Student: The target is a DUF739 family protein: MGFDYAKLKGRITEIYGSQSEFAKAMELSERSISLKLNGRVPFSQPEISRALALLNLDVTQASDYFFALKVQ

The starting binder is a nanobody: QVQLQESGGGLVQAGGSLRLSCAASGYTISDDLIAWYRQAPGKEREFVAAIMSDGGTYYADSVKGRFTISRDNAKNTVYLQMNSLKPEDTAVYYCAAAGEEGDRQRLYWGQGTQVTVSS

Backbone model:
Amino acid sequence: MGFDYAKLKGRITEIYGSQSEFAKAMELSERSISLKLNGRVPFSQPEISRALALLNLDVTQASDYFFALKVQ
Amino acid sequence: QVQLQESGGGLVQAGGSLRLSCAASGYTISDDLIAWYRQAPGKEREFVAAIMSDGGTYYADSVKGRFTISRDNAKNTVYLQMNSLKPEDTAVYYCAAAGEEGDRQRLYWGQGTQVTVSS
Repeated sequence: MGFDYAKLKGRITEIYGSQSEFAKAMELSERSISLKLNGRVPFSQPEISRALALLNLDVTQASDYFFALKVQ
Repeated sequence: QVQLQESGGGLVQAGGSLRLSCAASGYTISDDLIAWYRQAPGKEREFVAAIMSDGGTYYADSVKGRFTISRDNAKNTVYLQMNSLKPEDTAVYYCAAAGEEGDRQRLYWGQGTQVTVSS
């Protein structure tokens, strides 16, 4: 059981249309974004901050997108 | 094998303070994020605070300004200082450590410690 990125994936689609376009904005490779969204590689604190800004989210929303738990 | 043990819970009057500890073994607390979650009866487990491997911190809006997450790498222990406690903070508090199982990220959990805030 790990973090649930379903809400984050939905927001990426809403704002950027694809994970590929989001990766470009994050200045990360498509593979890096895929690994992070699939729970293989964690987001760093600077990456969370950049993602929040790019997705027009406030820091108080970070927990909903990055620290949400998968339902058992 | 990863083990997390919470301590420091108890009964406290509203306005009081408690400090929770999460001692880790089989896991180095600076390698990945450590977080506190809490679960009140009949509710889903909810995020409280996180400390990232690089030291950055995040807080749920409901606890910001009242709770402080910190760590002591020498003791391999993460803390949650809880001030200005309210009855709505009553819950079992769990620490969670992010790590890997195979090629996937997972969370390792402690047993939890009960915090009860009386009015």

Where do they meet?

Tutor: Every structure and binding change here is a computed prediction, with nothing measured at the bench. Numbering runs sequentially along each chain, without an antibody scheme. The binder's CDR2 and nearby framework cover target Q45, I48, V59, A62, S63, F67 and L69, a largely nonpolar surface. Its CDR3 lies along target M1 to F3 and N38 to R40.

Student: Binder Y58, in CDR2, hydrogen-bonds to target Q45 and rests against target Q45, I48, V59, A62 and F67. Is Y58F predicted to bind more poorly than the starting design?

Tutor: No, it is predicted to bind better, and becomes the reference, the best design so far, on which the next mutant is built. F58 loses the hydrogen bonds but keeps the packing, and binder D61 gains contact with target T60. This mostly nonpolar pocket probably suits a ring without a hydroxyl.

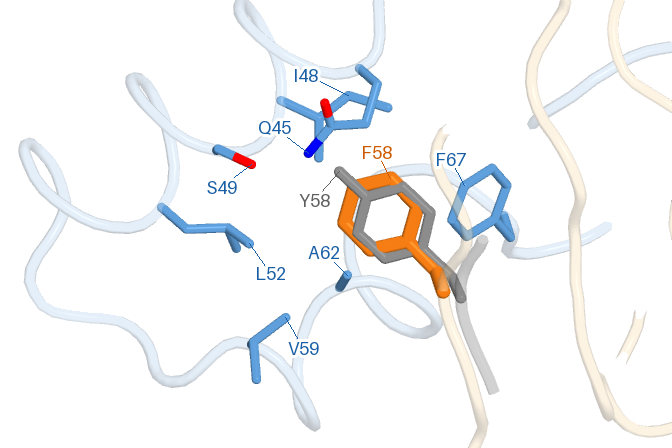
Y58F, with the old side chain gray, the new one orange, and target residues including Q45, I48 and F67 blue. In every panel, a dashed line is a polar contact in that particular model; a bond that most other predictions lack is treated as absent in the text.

Student: Binder M52 touches target Q45 and F67. Binder R104 hydrogen-bonds to the backbone of target N38 and lies against target R40. What is the verdict on M52F with R104Y?

Tutor: Favourable; predicted binding goes up, and both join the reference. F52 adds contacts with target S44 and I48. Y104 meets target P42 and pairs backbones with target G39, while binder D103 loses its salt bridge to target R40. Fuller packing or relief of charge repulsion could explain the gain.

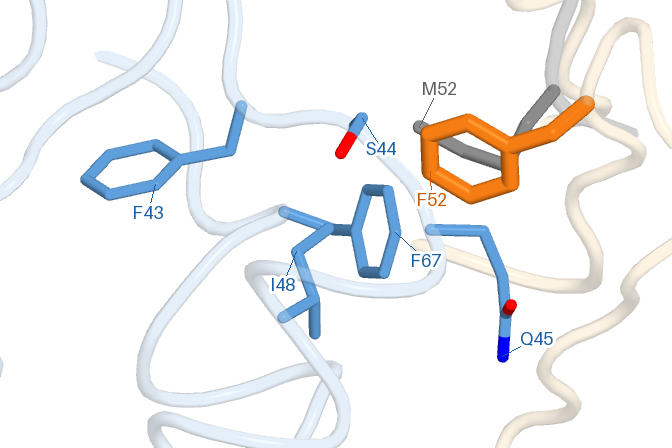
M52F beside target S44, Q45, I48 and F67.

Student: Binder D54, in CDR2, only grazes target Q45 and P46. In which direction does D54N push binding?

Tutor: Upward, in the prediction, so it is kept. N54 hydrogen-bonds to target Q45, suggesting that a neutral amide is the better partner for that glutamine.

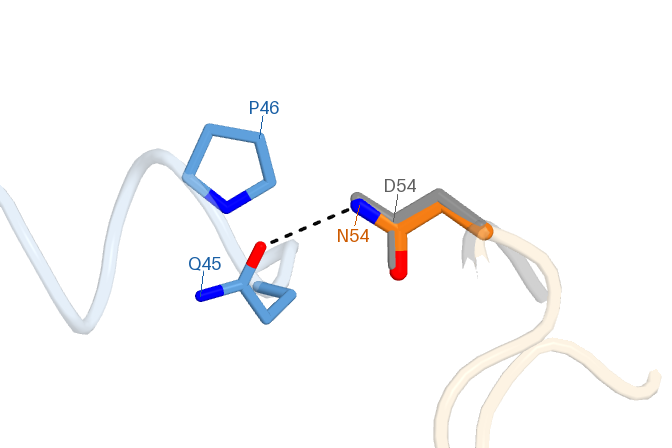
D54N beside target Q45 and P46.

Student: Binder D103, in CDR3, now hardly reaches target G39 and R40. Does D103G make the binder stickier?

Tutor: Yes, stickier as modelled, and it is carried forward. The G103 backbone hydrogen-bonds to target R40, and binder Y104 shifts from target G39 and P42 onto that arginine. Glycine's flexibility may let the loop settle differently.

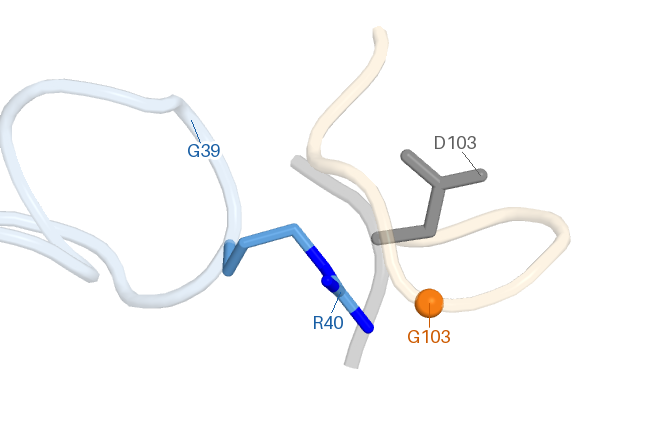
D103G beside target G39 and R40.

Student: Binder D32, in CDR1, skims target P42. Binder Q105 touches that proline and pairs backbones with target G39. How does D32Y with Q105L rank against the reference?

Tutor: They look equivalent in predicted binding, so the reference stays. Y32 engages target P42 and F43, and L105 keeps the backbone bond while reaching target F3. Binder L33 loses target F67, however, so gains and losses may cancel.

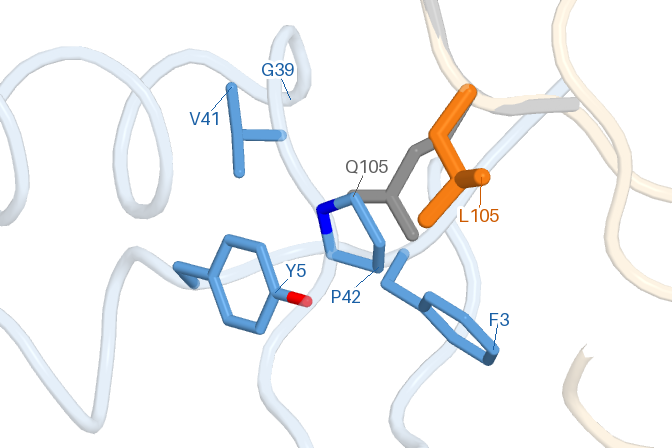
Q105L beside target F3, G39 and P42.

Student: Binder L107, in CDR3, leans on target F3 and pairs backbones with target M1. Would L107V be preferred for engaging the target?

Tutor: No, the reference is predicted to bind better. V107 keeps both interactions and adds target G2, so the contacts don't explain the drop. Perhaps the shorter, beta-branched side chain fits less snugly.

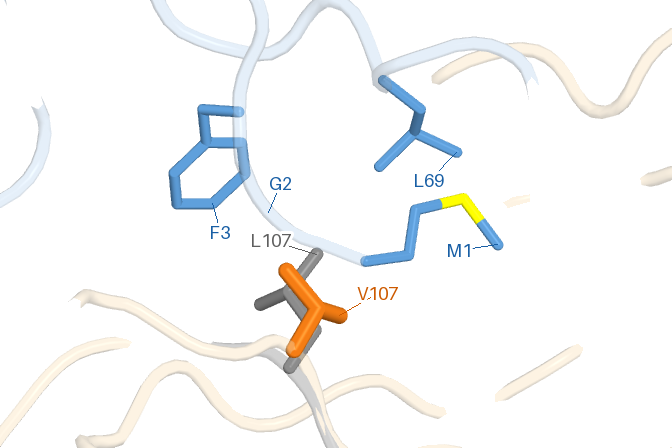
L107V beside target M1, G2, F3 and L69.

Student: Binder Y104 lies against target R40. Is the Y104F mutant a poorer binder?

Tutor: No, it is computed to be equivalent, and the reference stands. F104 still rests on target R40, so the hydroxyl seems dispensable.

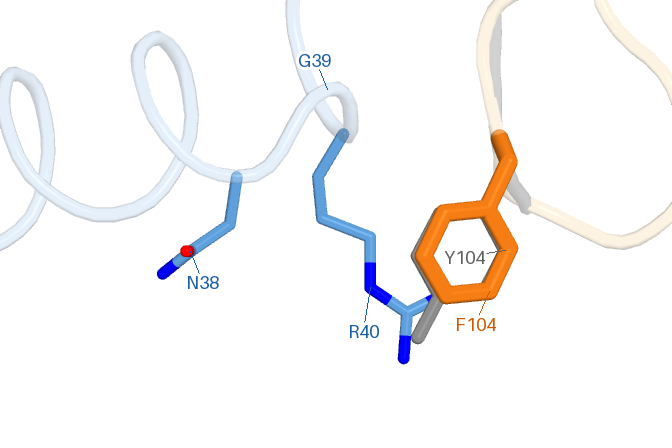
Y104F beside target N38, G39 and R40.

Student: Back to binder L107, against target M1 and F3. What verdict would you give L107W?

Tutor: Unfavourable; predicted binding falls sharply. W107 touches target M1, G2 and F3 but loses its backbone bond. The bonds from binder G103 to target R40 and binder Q105 to target G39 also go, though Q105 finds the backbone of target R40. The bulky ring probably displaces CDR3.

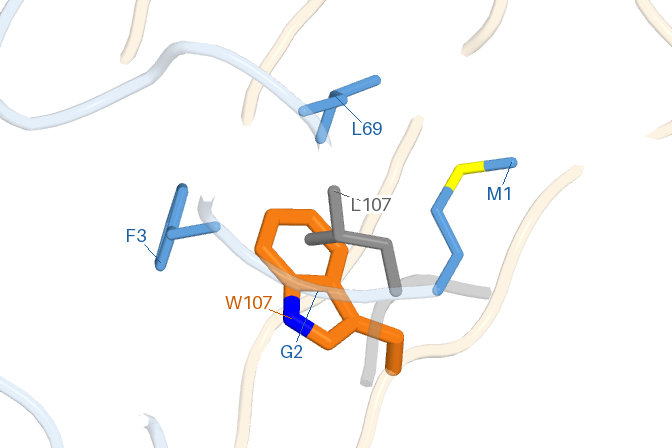
L107W beside target M1, G2, F3 and L69.

Student: Binder Y59, in CDR2, just brushes target T60. Which way does Y59R push binding?

Tutor: Nowhere; predicted binding stays put, as does the reference. R59 is equally peripheral, which probably explains why the added charge matters so little.

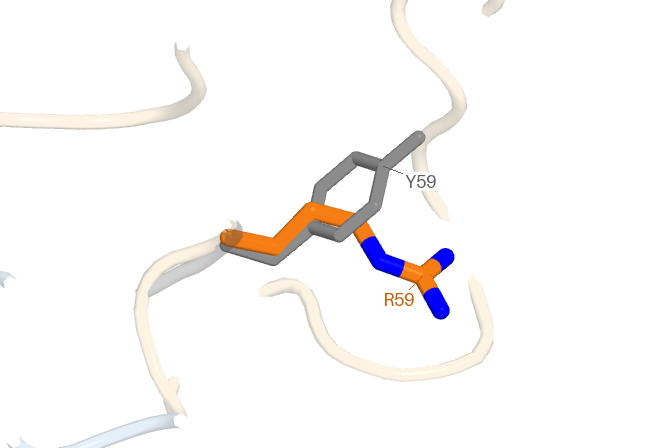
Y59R, with no target residue near enough to be drawn.

Student: Binder F52 sits against target Q45, I48 and F67, and binder Q105 against target G39 and P42. Does F52N with Q105N make the binder stickier?

Tutor: No, it is predicted to be far less sticky. No reliable bound arrangement emerges, so new contacts can't be described. Losing the aromatic packing is a plausible cause, but the shorter side chain at 105 could contribute.

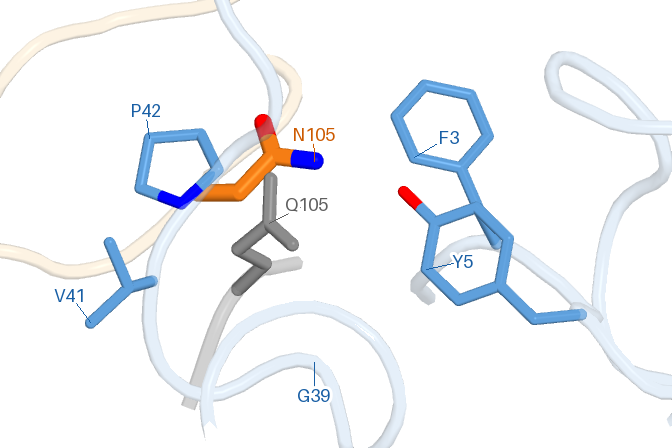
Q105N beside target F3, G39 and P42.

Student: F52R replaces that same ring, and comes with R106S, whose original CDR3 arginine grazes target M1 and G2. Which binds more strongly, mutant or reference?

Tutor: The reference, by a wide predicted margin. R52 keeps target Q45 and hydrogen-bonds to the backbone of target F43, but loses target I48 and F67. S106 bonds to the backbone of target M1. These polar contacts probably can't replace the nonpolar packing, though the substitutions aren't separated.

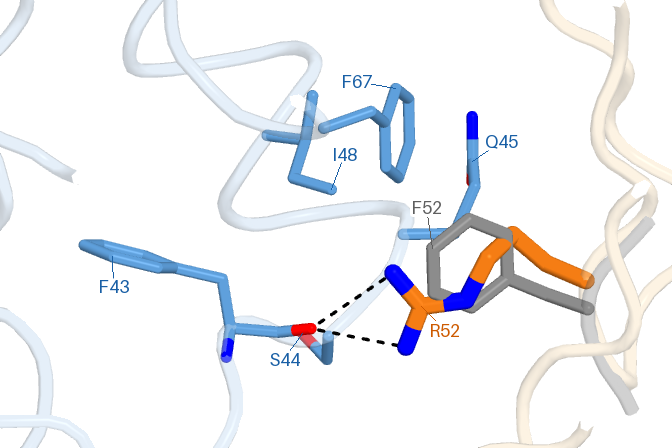
F52R beside target F43, Q45, I48 and F67.

Student: Binder N54 hydrogen-bonds to target Q45. Would N54L be preferred?

Tutor: No, the reference is expected to bind better. L54 makes no lasting target contact. Its side chain cannot hydrogen-bond, which likely accounts for the loss.

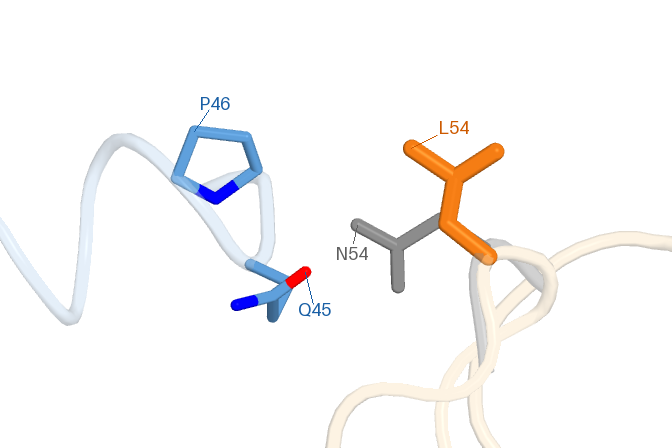
N54L beside target Q45 and P46.

Student: Binder F58 nestles among target Q45, I48, V59, A62 and F67. Is F58H a poorer binder?

Tutor: Yes, a far poorer one in the prediction. H58 retains only target A62 and F67. Its smaller, more polar ring seems ill suited to filling this pocket.

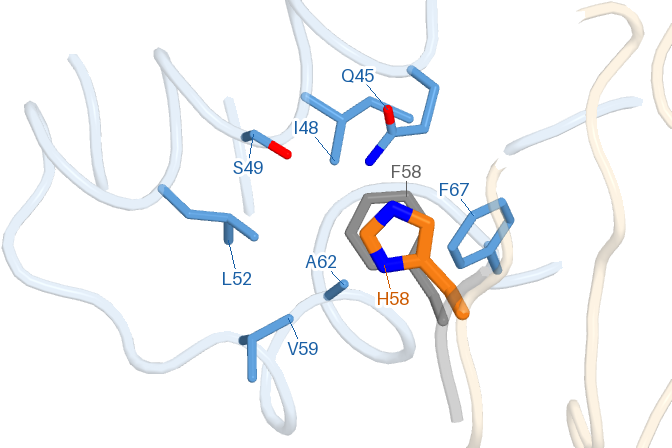
F58H among target Q45, I48, V59, A62 and F67.

Student: Binder D32 has only that glancing contact with target P42. What is the verdict on D32I?

Tutor: Neutral; computed binding is flat, and the reference is unchanged. I32 finds no steady partner, so its nonpolar surface probably goes unused.

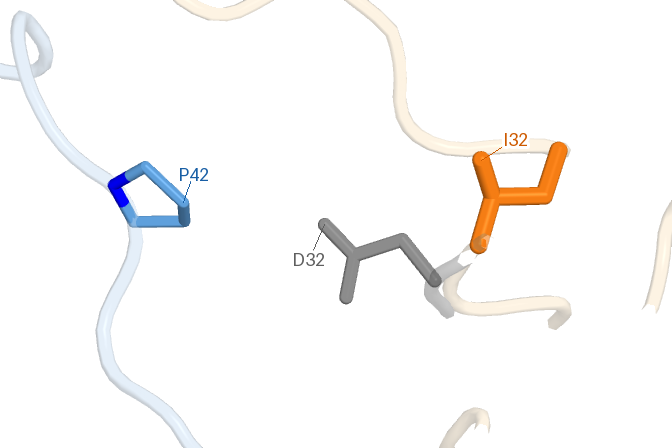
D32I beside target P42.

Student: Binder A50, in CDR2, touches target F67, while binder R106 skims target M1 and G2. Where does A50L with R106S push binding?

Tutor: Downward, as modelled. Both positions keep their contacts, but binder L33 loses target F3 and F67. The larger L50 may crowd its neighbour, although R106S could share the blame.

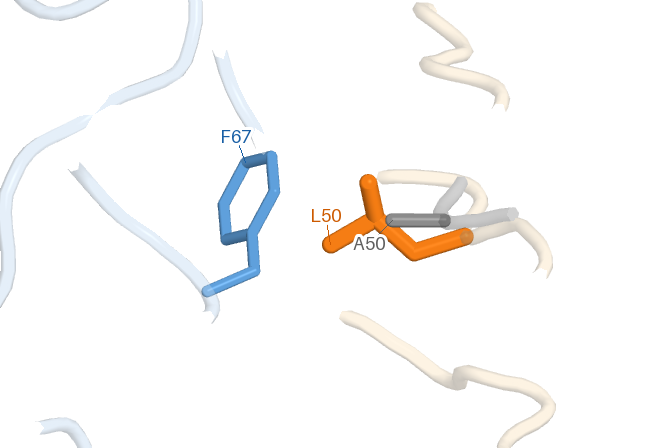
A50L beside target F67.

Student: Take binder D32, near target P42, together with binder L107, on target M1 and F3. Does D32I with L107V make it stickier?

Tutor: No, it is predicted to be less sticky. I32 again holds nothing steadily, and V107 again adds target G2. Given the single mutants, valine is the likely cause.

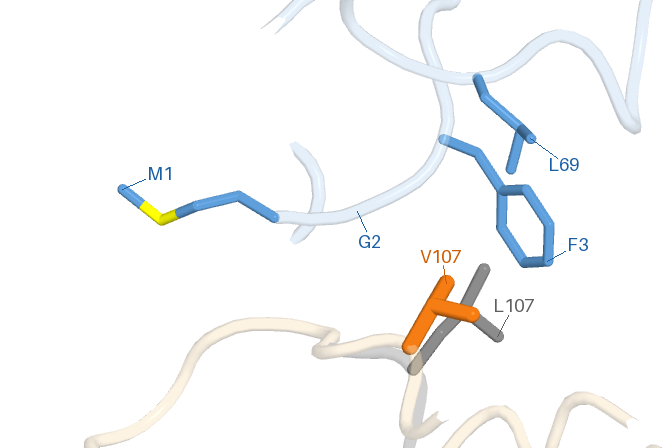
L107V, from the mutant with D32I, beside target M1, G2 and F3.

Student: N54D changes the binder amide bonded to target Q45, and L107V the leucine on target M1 and F3. How does that pair rank against the reference?

Tutor: The reference is predicted to bind much more strongly. D54 loses the hydrogen bond, V107 sits as before, and binder R45 loses target L69. The drop exceeds that of L107V alone, suggesting that N54D carries its own cost.

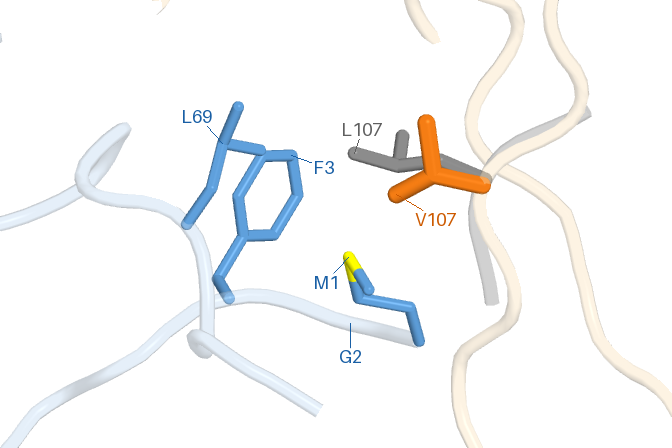
L107V, from the mutant with N54D, beside target M1, G2 and F3.

Student: Binder F52 covers target Q45, I48 and F67. Would F52L be preferred?

Tutor: No, the predictions favor the reference by far. The mutant can't be placed on the target with confidence, leaving no contacts to interpret. Being nonpolar is apparently not enough here; the ring's size and flat shape may matter.

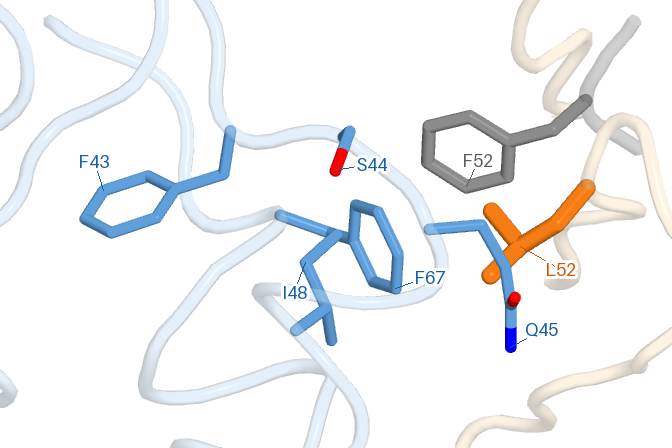
F52L beside target Q45, I48 and F67.

Student: Which design comes out best overall?

Tutor: The one carrying M52F, D54N, Y58F, D103G and R104Y. It has a confidently modelled interface and is predicted to bind far better than the start. Its sequence is: QVQLQESGGGLVQAGGSLRLSCAASGYTISDDLIAWYRQAPGKEREFVAAIFSNGGTFYADSVKGRFTISRDNAKNTVYLQMNSLKPEDTAVYYCAAAGEEGGYQRLYWGQGTQVTVSS

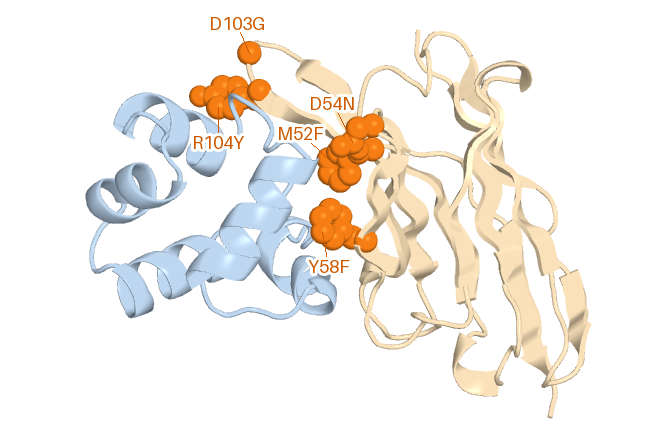
The final complex, with the target pale blue, the binder pale orange, and side chains that differ from the start as orange spheres.

Student: So what does this target want from a binder?

Tutor: The predictions favor phenylalanines at binder 52 and 58, against the nonpolar patch around target I48 and F67, and asparagine at 54 to hydrogen-bond with target Q45. Binder L33, Y37, R45, F47, A50 and W109 complete the cover over target F67 and L69.

In CDR3, they favor glycine at 103 and leucine at 107, with backbone hydrogen bonds to target M1, G39 and R40. Tyrosine or phenylalanine serves at 104, against target R40, though its benefit over arginine is never isolated. Binder 32 and 59 appear tolerant.

They disfavor histidine at 58, leucine or aspartate at 54, valine or tryptophan at 107, and giving up the ring at 52. Extra bulk at 50 is also suspect, though that rests on a double mutant.